The target is large ribosomal subunit protein bL25 from Clostridiaceae.

Target sequence: MTNVAFNISERNESGKVVRRRGEIPCVLYGEHLEKPISAKITRGEVDKLLTCAKSSILSLNLNGTTENCVVKELQKDNYGKVIHIDFQYVNKDENIKLGIPVIYTGQGLLESKRLFLETFLSEVELYGEADKFPENIEFDVSTFNYGDTVLAGDLKLEEGMKLVTNSDVVLAKVDGNNAVEEDTEE

Starting binder: SLREEFERKIRRIAELLKKLDGNVEVKNVGNGPDGFDPKGKPASYIFRPRDDGDDDNPEVQEIVEKHQKYAYTLEEFDAVIADLEEALRRQ

Modelled complex:
Amino acid sequence: MTNVAFNISERNESGKVVRRRGEIPCVLYGEHLEKPISAKITRGEVDKLLTCAKSSILSLNLNGTTENCVVKELQKDNYGKVIHIDFQYVNKDENIKLGIPVIYTGQGLLESKRLFLETFLSEVELYGEADKFPENIEFDVSTFNYGDTVLAGDLKLEEGMKLVTNSDVVLAKVDGNNAVEEDTEE
Amino acid sequence: SLREEFERKIRRIAELLKKLDGNVEVKNVGNGPDGFDPKGKPASYIFRPRDDGDDDNPEVQEIVEKHQKYAYTLEEFDAVIADLEEALRRQ
Repeated sequence: MTNVAFNISERNESGKVVRRRGEIPCVLYGEHLEKPISAKITRGEVDKLLTCAKSSILSLNLNGTTENCVVKELQKDNYGKVIHIDFQYVNKDENIKLGIPVIYTGQGLLESKRLFLETFLSEVELYGEADKFPENIEFDVSTFNYGDTVLAGDLKLEEGMKLVTNSDVVLAKVDGNNAVEEDTEE
Repeated sequence: SLREEFERKIRRIAELLKKLDGNVEVKNVGNGPDGFDPKGKPASYIFRPRDDGDDDNPEVQEIVEKHQKYAYTLEEFDAVIADLEEALRRQ
């Protein structure tokens, strides 16, 4: 038993009813199940879940049985509120596919140039052993200029990780005010 | 290819769900590097709510509950398509 166990409950009610009651609908799936389990989780458990890295292997307690899982997907509304969660049961040695956040560093230097980073995709999918996923992938944009892009293929991955996202996918682009009064009349 | 056949059926299902005003999507949950079981098993997909709209068409909800599985063959997706097409015809 671990200190990071999360309690969930099976449900028969719709996700709308679950959300109306202040809880969050979720689904559990895995190879040992005949079909996915419809479940629900309290807001408090979700708040605790959000403090964990996306790649964390979690313990889910359902009906007195605790099993290991990962958050396969976490769906949010336009305000950032979690509205649905996918949990996938996993063994630690199992190869799985998991979305891992990309974290950009050096944005402060872009801002000093009156530039900003426009992100199109905040995660990339990796394939590898469940217990070896990084918490995030960092990418330094401090030397980037107007119009530069970050492609999924530009990311540097740890040993044992394979990029599933197409390497040509654009993750982010440097944008900003490219008009410069230094091109003066004279 | 078998992958292309699955993708065609998934697109058809998505089209039918949209026409039925269903708030359900078919999600690829496979663990292979391309989302396809590398050992040639059926593709792993599930039906789940699309977003914050959970006012679902009762007929769609019933069809989803009838067919909900962890892994599908092409024939099983054809059965889903047939039920969705029948539901649309009755509108």

All structures and binding outcomes here are computed predictions, not measurements.

## Round 1

What does P33V/R48N/R50H do to the starting binder?

Predicted binding is about the same, so the start remains the parent sequence. N48 gives up salt bridges to target E73 and D86, while V33 still touches target Y127. New contacts, including H50 against target Q75 and two backbone hydrogen bonds, may compensate.

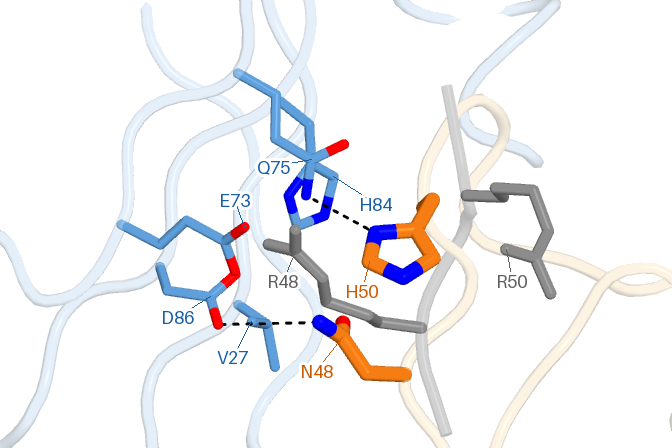
R48N and R50H near target E73, Q75 and D86, with old side chains gray, new ones orange and target residues blue. Here and below, any dashes link polar atoms that lie close in one sampled model; some don't hold up in repeat predictions, and the text doesn't count them.

## Round 2

How does V29A/G35D/P49V fare?

It comes out level in the prediction and is not kept. The smaller A29 still reaches target Y29, and its backbone hydrogen-bonds to target Q88. D35 adds a salt bridge to target K97, yet the set brings no net gain.

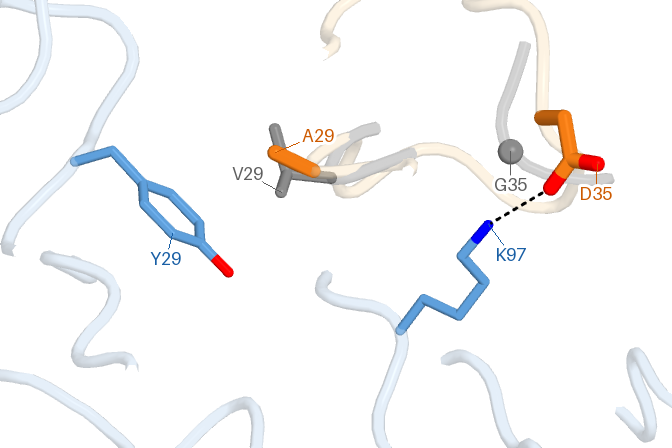
V29A and G35D with target Y29 and K97.

## Round 3

What happens with I46W/D54A/Y70R?

The variant is predicted to bind more weakly. In the parent sequence, I46 and Y70 both rest against target Y29, and D54 pairs with target R19. All three contacts are at stake, but the new complex is too uncertain to show which suffers.

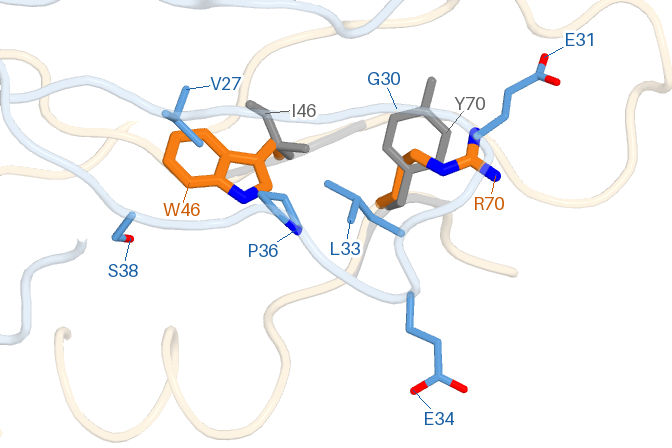
Y70R and I46W near target G30, E31 and P36.

## Round 4

Where does G30Y/D34T/D55L land?

It comes out behind in the prediction, with no reliable placement on the target. The original loop residues only graze the surface, so their contacts do not explain the loss.

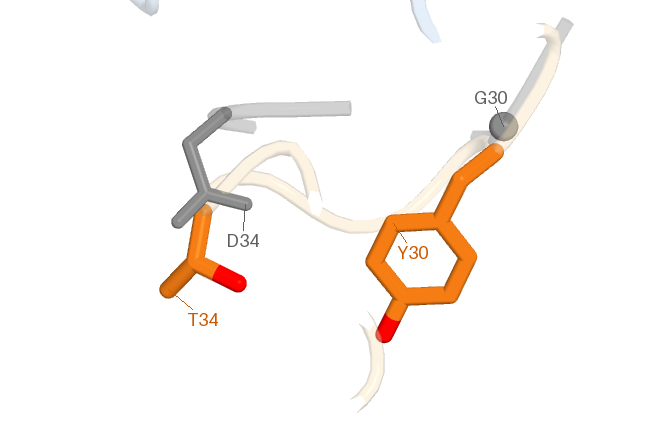
G30Y and D34T, with no target residue close enough to draw.

## Round 5

What is the effect of N31K/S44A?

This design is predicted to bind more tightly and becomes the parent sequence. N31 hydrogen-bonds to target K72 and Q88. The longer, positive K31 instead forms a salt bridge with target E94, lies along Q88 and I96, and hydrogen-bonds to the target backbone at Y89 and K97. Position 44 makes no lasting contact, so lysine is the likelier cause, though it is not tested alone.

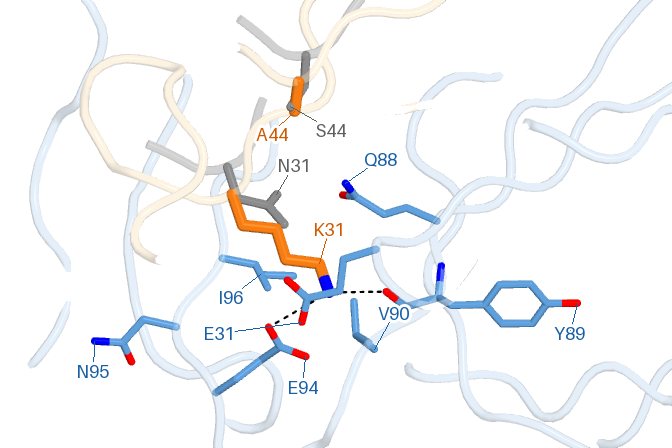
N31K and S44A, with target Q88, Y89, E94 and I96.

## Round 6

How does K31A/R48K/R50A compare?

It falls behind the new parent sequence in the prediction. K48 preserves the salt bridges to target E73 and D86, and R50 has little contact to lose. A31, however, only skims the site that lysine fills, which probably accounts for the drop.

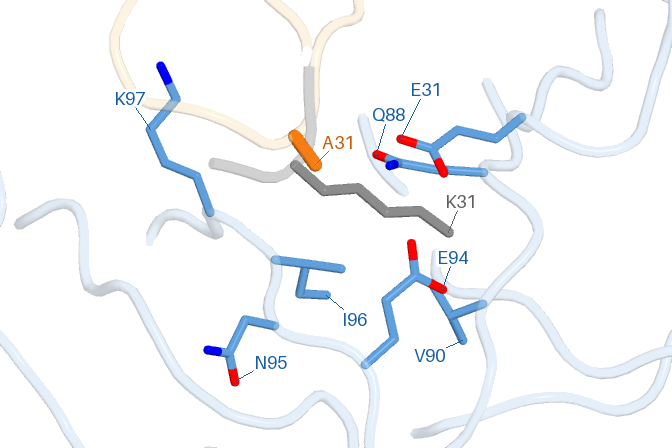
K31A beside target Q88, E94 and I96.

## Round 7

What comes of R48N/D54Q?

The prediction is essentially unchanged, and the parent sequence stays. N48 drops the links to target E73, Q75 and D86, Q54 leaves target S14, and binder D51 picks up target G15. As in round 1, the salt bridges of R48 seem dispensable.

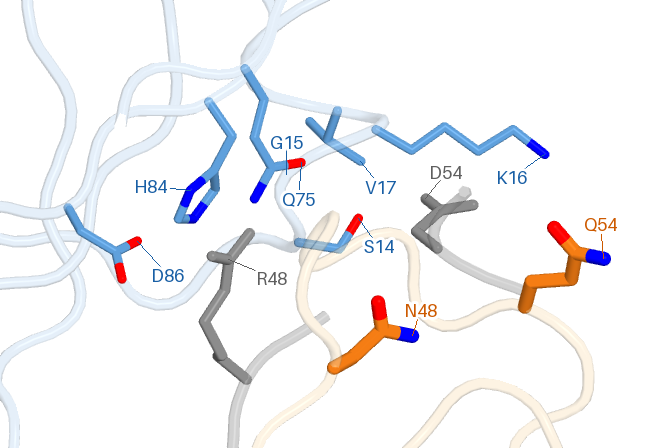
R48N and D54Q with target S14, Q75 and D86.

## Round 8

What does D51H/D54S/K69F change?

The binder is predicted to bind more weakly, and it shifts on the target. None of the new side chains makes a firm contact. Binder Y70 moves from target E31 to P36, which binder I46 no longer touches, so the cost may come from the repositioning.

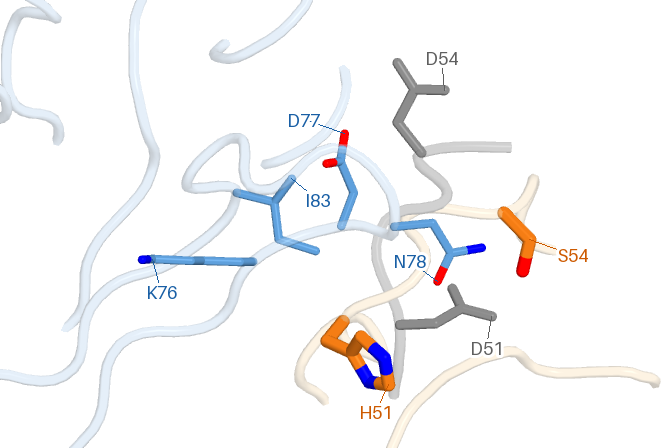
D51H and D54S, with the old binder laid onto the new pose near target K76, D77, N78 and I83.

## Round 9

And D37A/D54T?

It ties in the prediction and is set aside. A37 removes a negative charge near target E31, while T54 loses contact with target S14. Either both effects are small or they cancel.

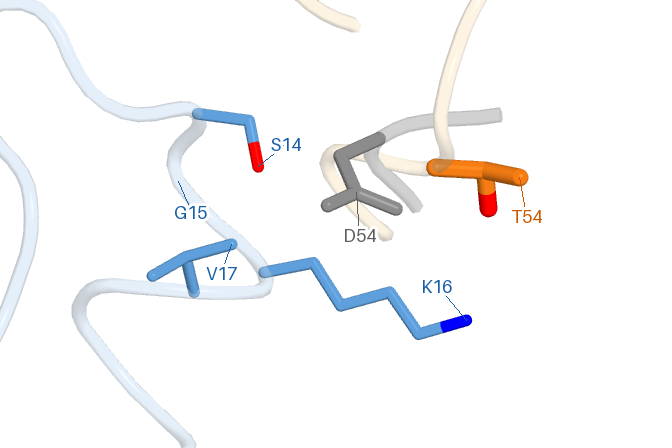
D54T near target S14, G15 and K16.

## Round 10

How does the binder respond to V29M/D54Y/Y70H?

Weaker binding is predicted. H70 holds on to target E31 but lacks tyrosine's packing against target Y29 and G30. M29 touches both of those, yet binder K31 loses target Q88 and Y89, and Y54 finds no steady partner. The smaller ring and longer methionine may fit this patch less well.

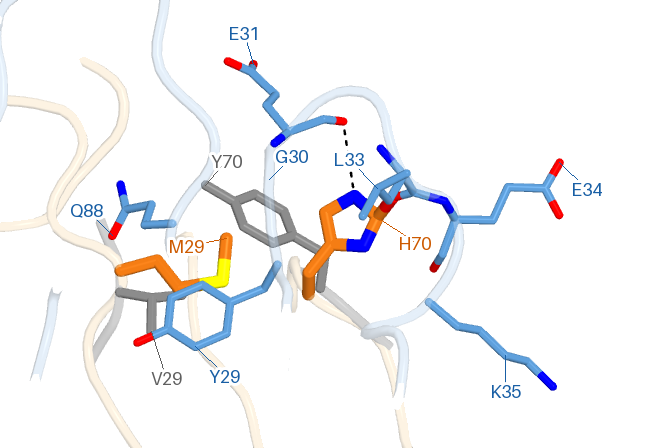
Y70H and V29M around target Y29, G30, E31 and Q88.

## Round 11

What results from K31W/D37T/Q68Y?

It comes out far behind in the prediction. W31 still lies against target Q88 and I96, but offers target E94 only a hydrogen bond, suggesting that bulk cannot replace the charge. T37 removes a like-charge contact and Y68 adds target K35, while binder I46 loses target P36.

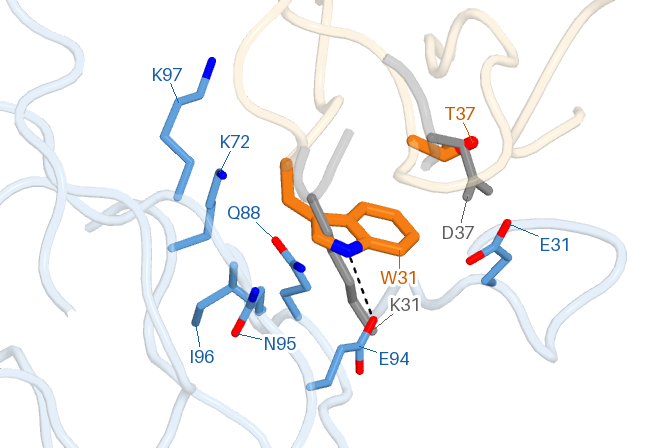
K31W and D37T near target E31, Q88, E94 and I96.

## Round 12

What about K31Y/P33A/Y70K?

This variant is predicted to bind much more weakly. It removes the lysine that pairs with target E94, the proline on target Y127 and the ring on target Y29. No dependable arrangement emerges, so the blame cannot be divided.

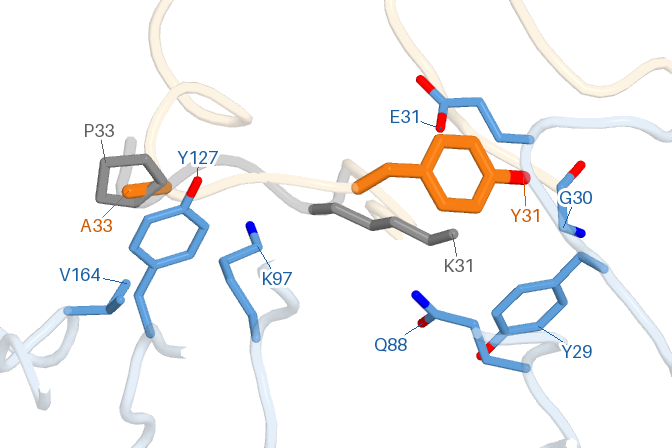
K31Y and P33A with target Q88, K97 and Y127.

## Round 13

How does V29G/P33A/K69M turn out?

The prediction puts it far behind, and its position on the target is uncertain. V29 and P33 normally meet target Y29 and Y127, whereas K69 has little contact. Trimming the first two plausibly removes hydrophobic packing and loosens the loop carrying binder K31.

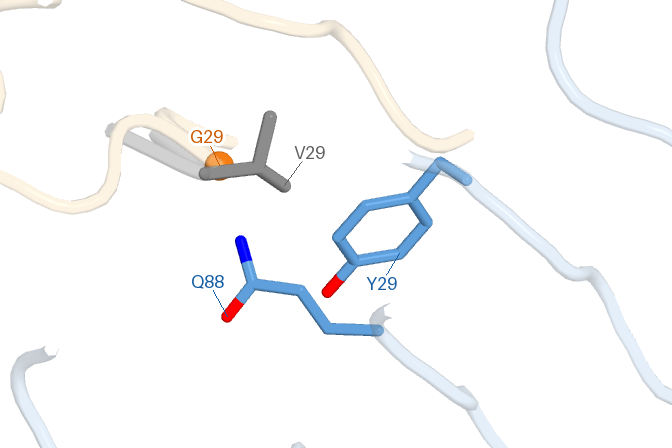
V29G beside target Y29 and Q88.

## Round 14

What follows from V26I/K31Y/P33A?

It is predicted to bind more weakly. Y31 keeps none of lysine's firm contacts, A33 leaves target Y127, and position 26 stays off the interface. The loop mutations are therefore the likelier cause.

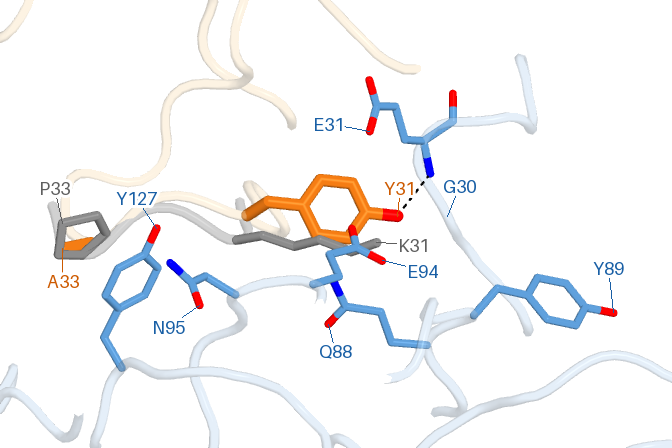
K31Y and P33A near target Q88, E94 and Y127.

## Round 15

Where does P42K/P49V/Q68E place the design?

It comes out ahead in the prediction and becomes the parent sequence. Like glutamine, E68 rests on target P36, and its negative charge may suit neighboring K35. K42 and V49 make no lasting contact. The gain could also be indirect, since binder N28, R48 and D51 newly engage target K97, H84 and I83, respectively.

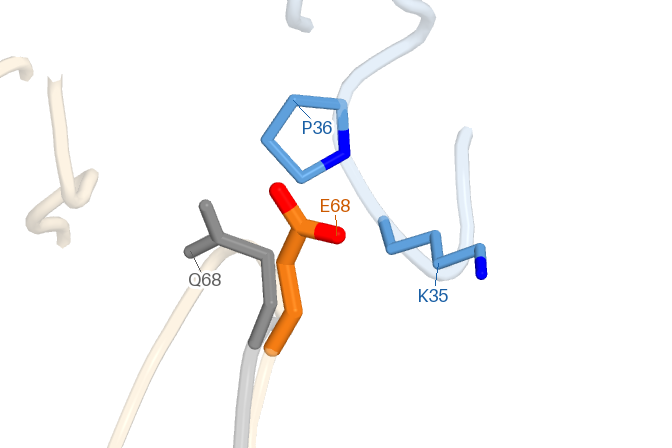
Q68E beside target K35 and P36.

## Round 16

What does V29L/K31D/R48Y do?

Much weaker binding is predicted. D31 sets a negative charge near target E31 and E94, probably turning attraction into repulsion. L29 keeps target Y29 but loses its backbone bond to target Q88, and Y48 trades salt bridges for packing against target V27 and H84.

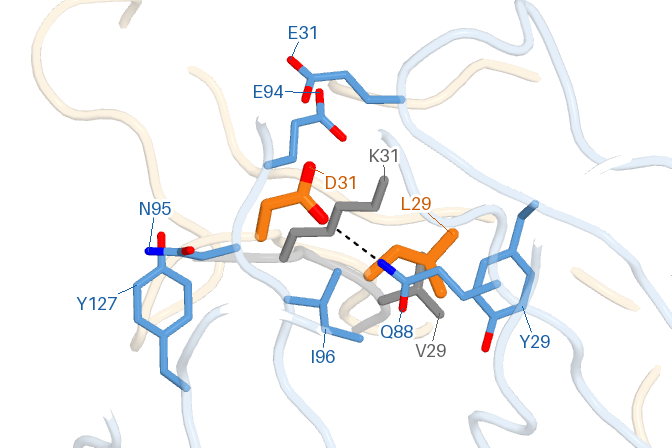
K31D and V29L with target Y29, E31, Q88 and E94.

## Round 17

How does G22P/P38A/A71G perform?

It is predicted to bind more tightly and is kept. None of these positions has a steady target contact before or after. Elsewhere, binder D56 gains a salt bridge to target K16, D52 hydrogen-bonds to target Q75, and D51 moves from target I83 to G15. Proline and glycine alter backbone freedom, so the effect may come through loop shape.

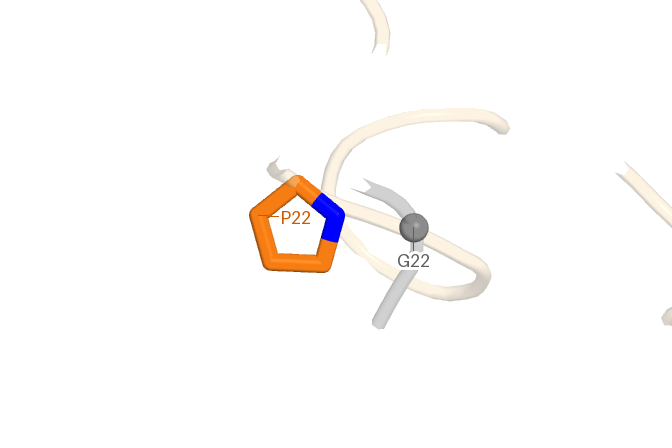
G22P, with the old binder laid onto the new pose and no target residue near enough to draw.

## The resulting design

The round 17 design is the best overall and comes out far ahead of the start, with a confidently predicted interface. It carries G22P/N31K/P38A/P42K/S44A/P49V/Q68E/A71G.

Final binder: SLREEFERKIRRIAELLKKLDPNVEVKNVGKGPDGFDAKGKKAAYIFRVRDDGDDDNPEVQEIVEKHEKYGYTLEEFDAVIADLEEALRRQ

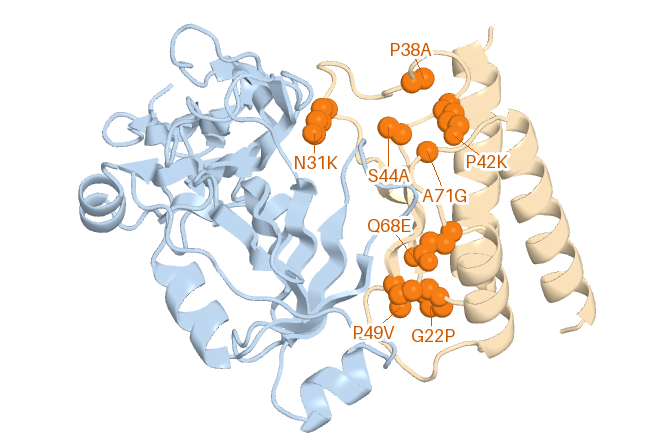
The final complex, with the target pale blue, the binder pale orange and side chains that differ from the start as orange spheres.

## What does this target want from a binder?

The predictions most consistently favor lysine at binder position 31, where a long chain lies along target Q88 and I96 and a positive tip meets target E94. They also favor a compact hydrophobic residue at 29, isoleucine at 46 and tyrosine at 70, all around target Y29. Proline or valine at 33 covers target Y127.

At the edges, the favored design places binder E68 by target K35 and P36, and the acidic loop from D51 to D56 by target K16 and R19. Binder positions 48 and 54 appear more tolerant, despite their contacts.

The predictions argue against alanine, aromatics or aspartate at 31, glycine or larger side chains than valine at 29, alanine at 33, and arginine, lysine or histidine at 70. Because every mutation comes with others, each of these preferences is an inference from combinations.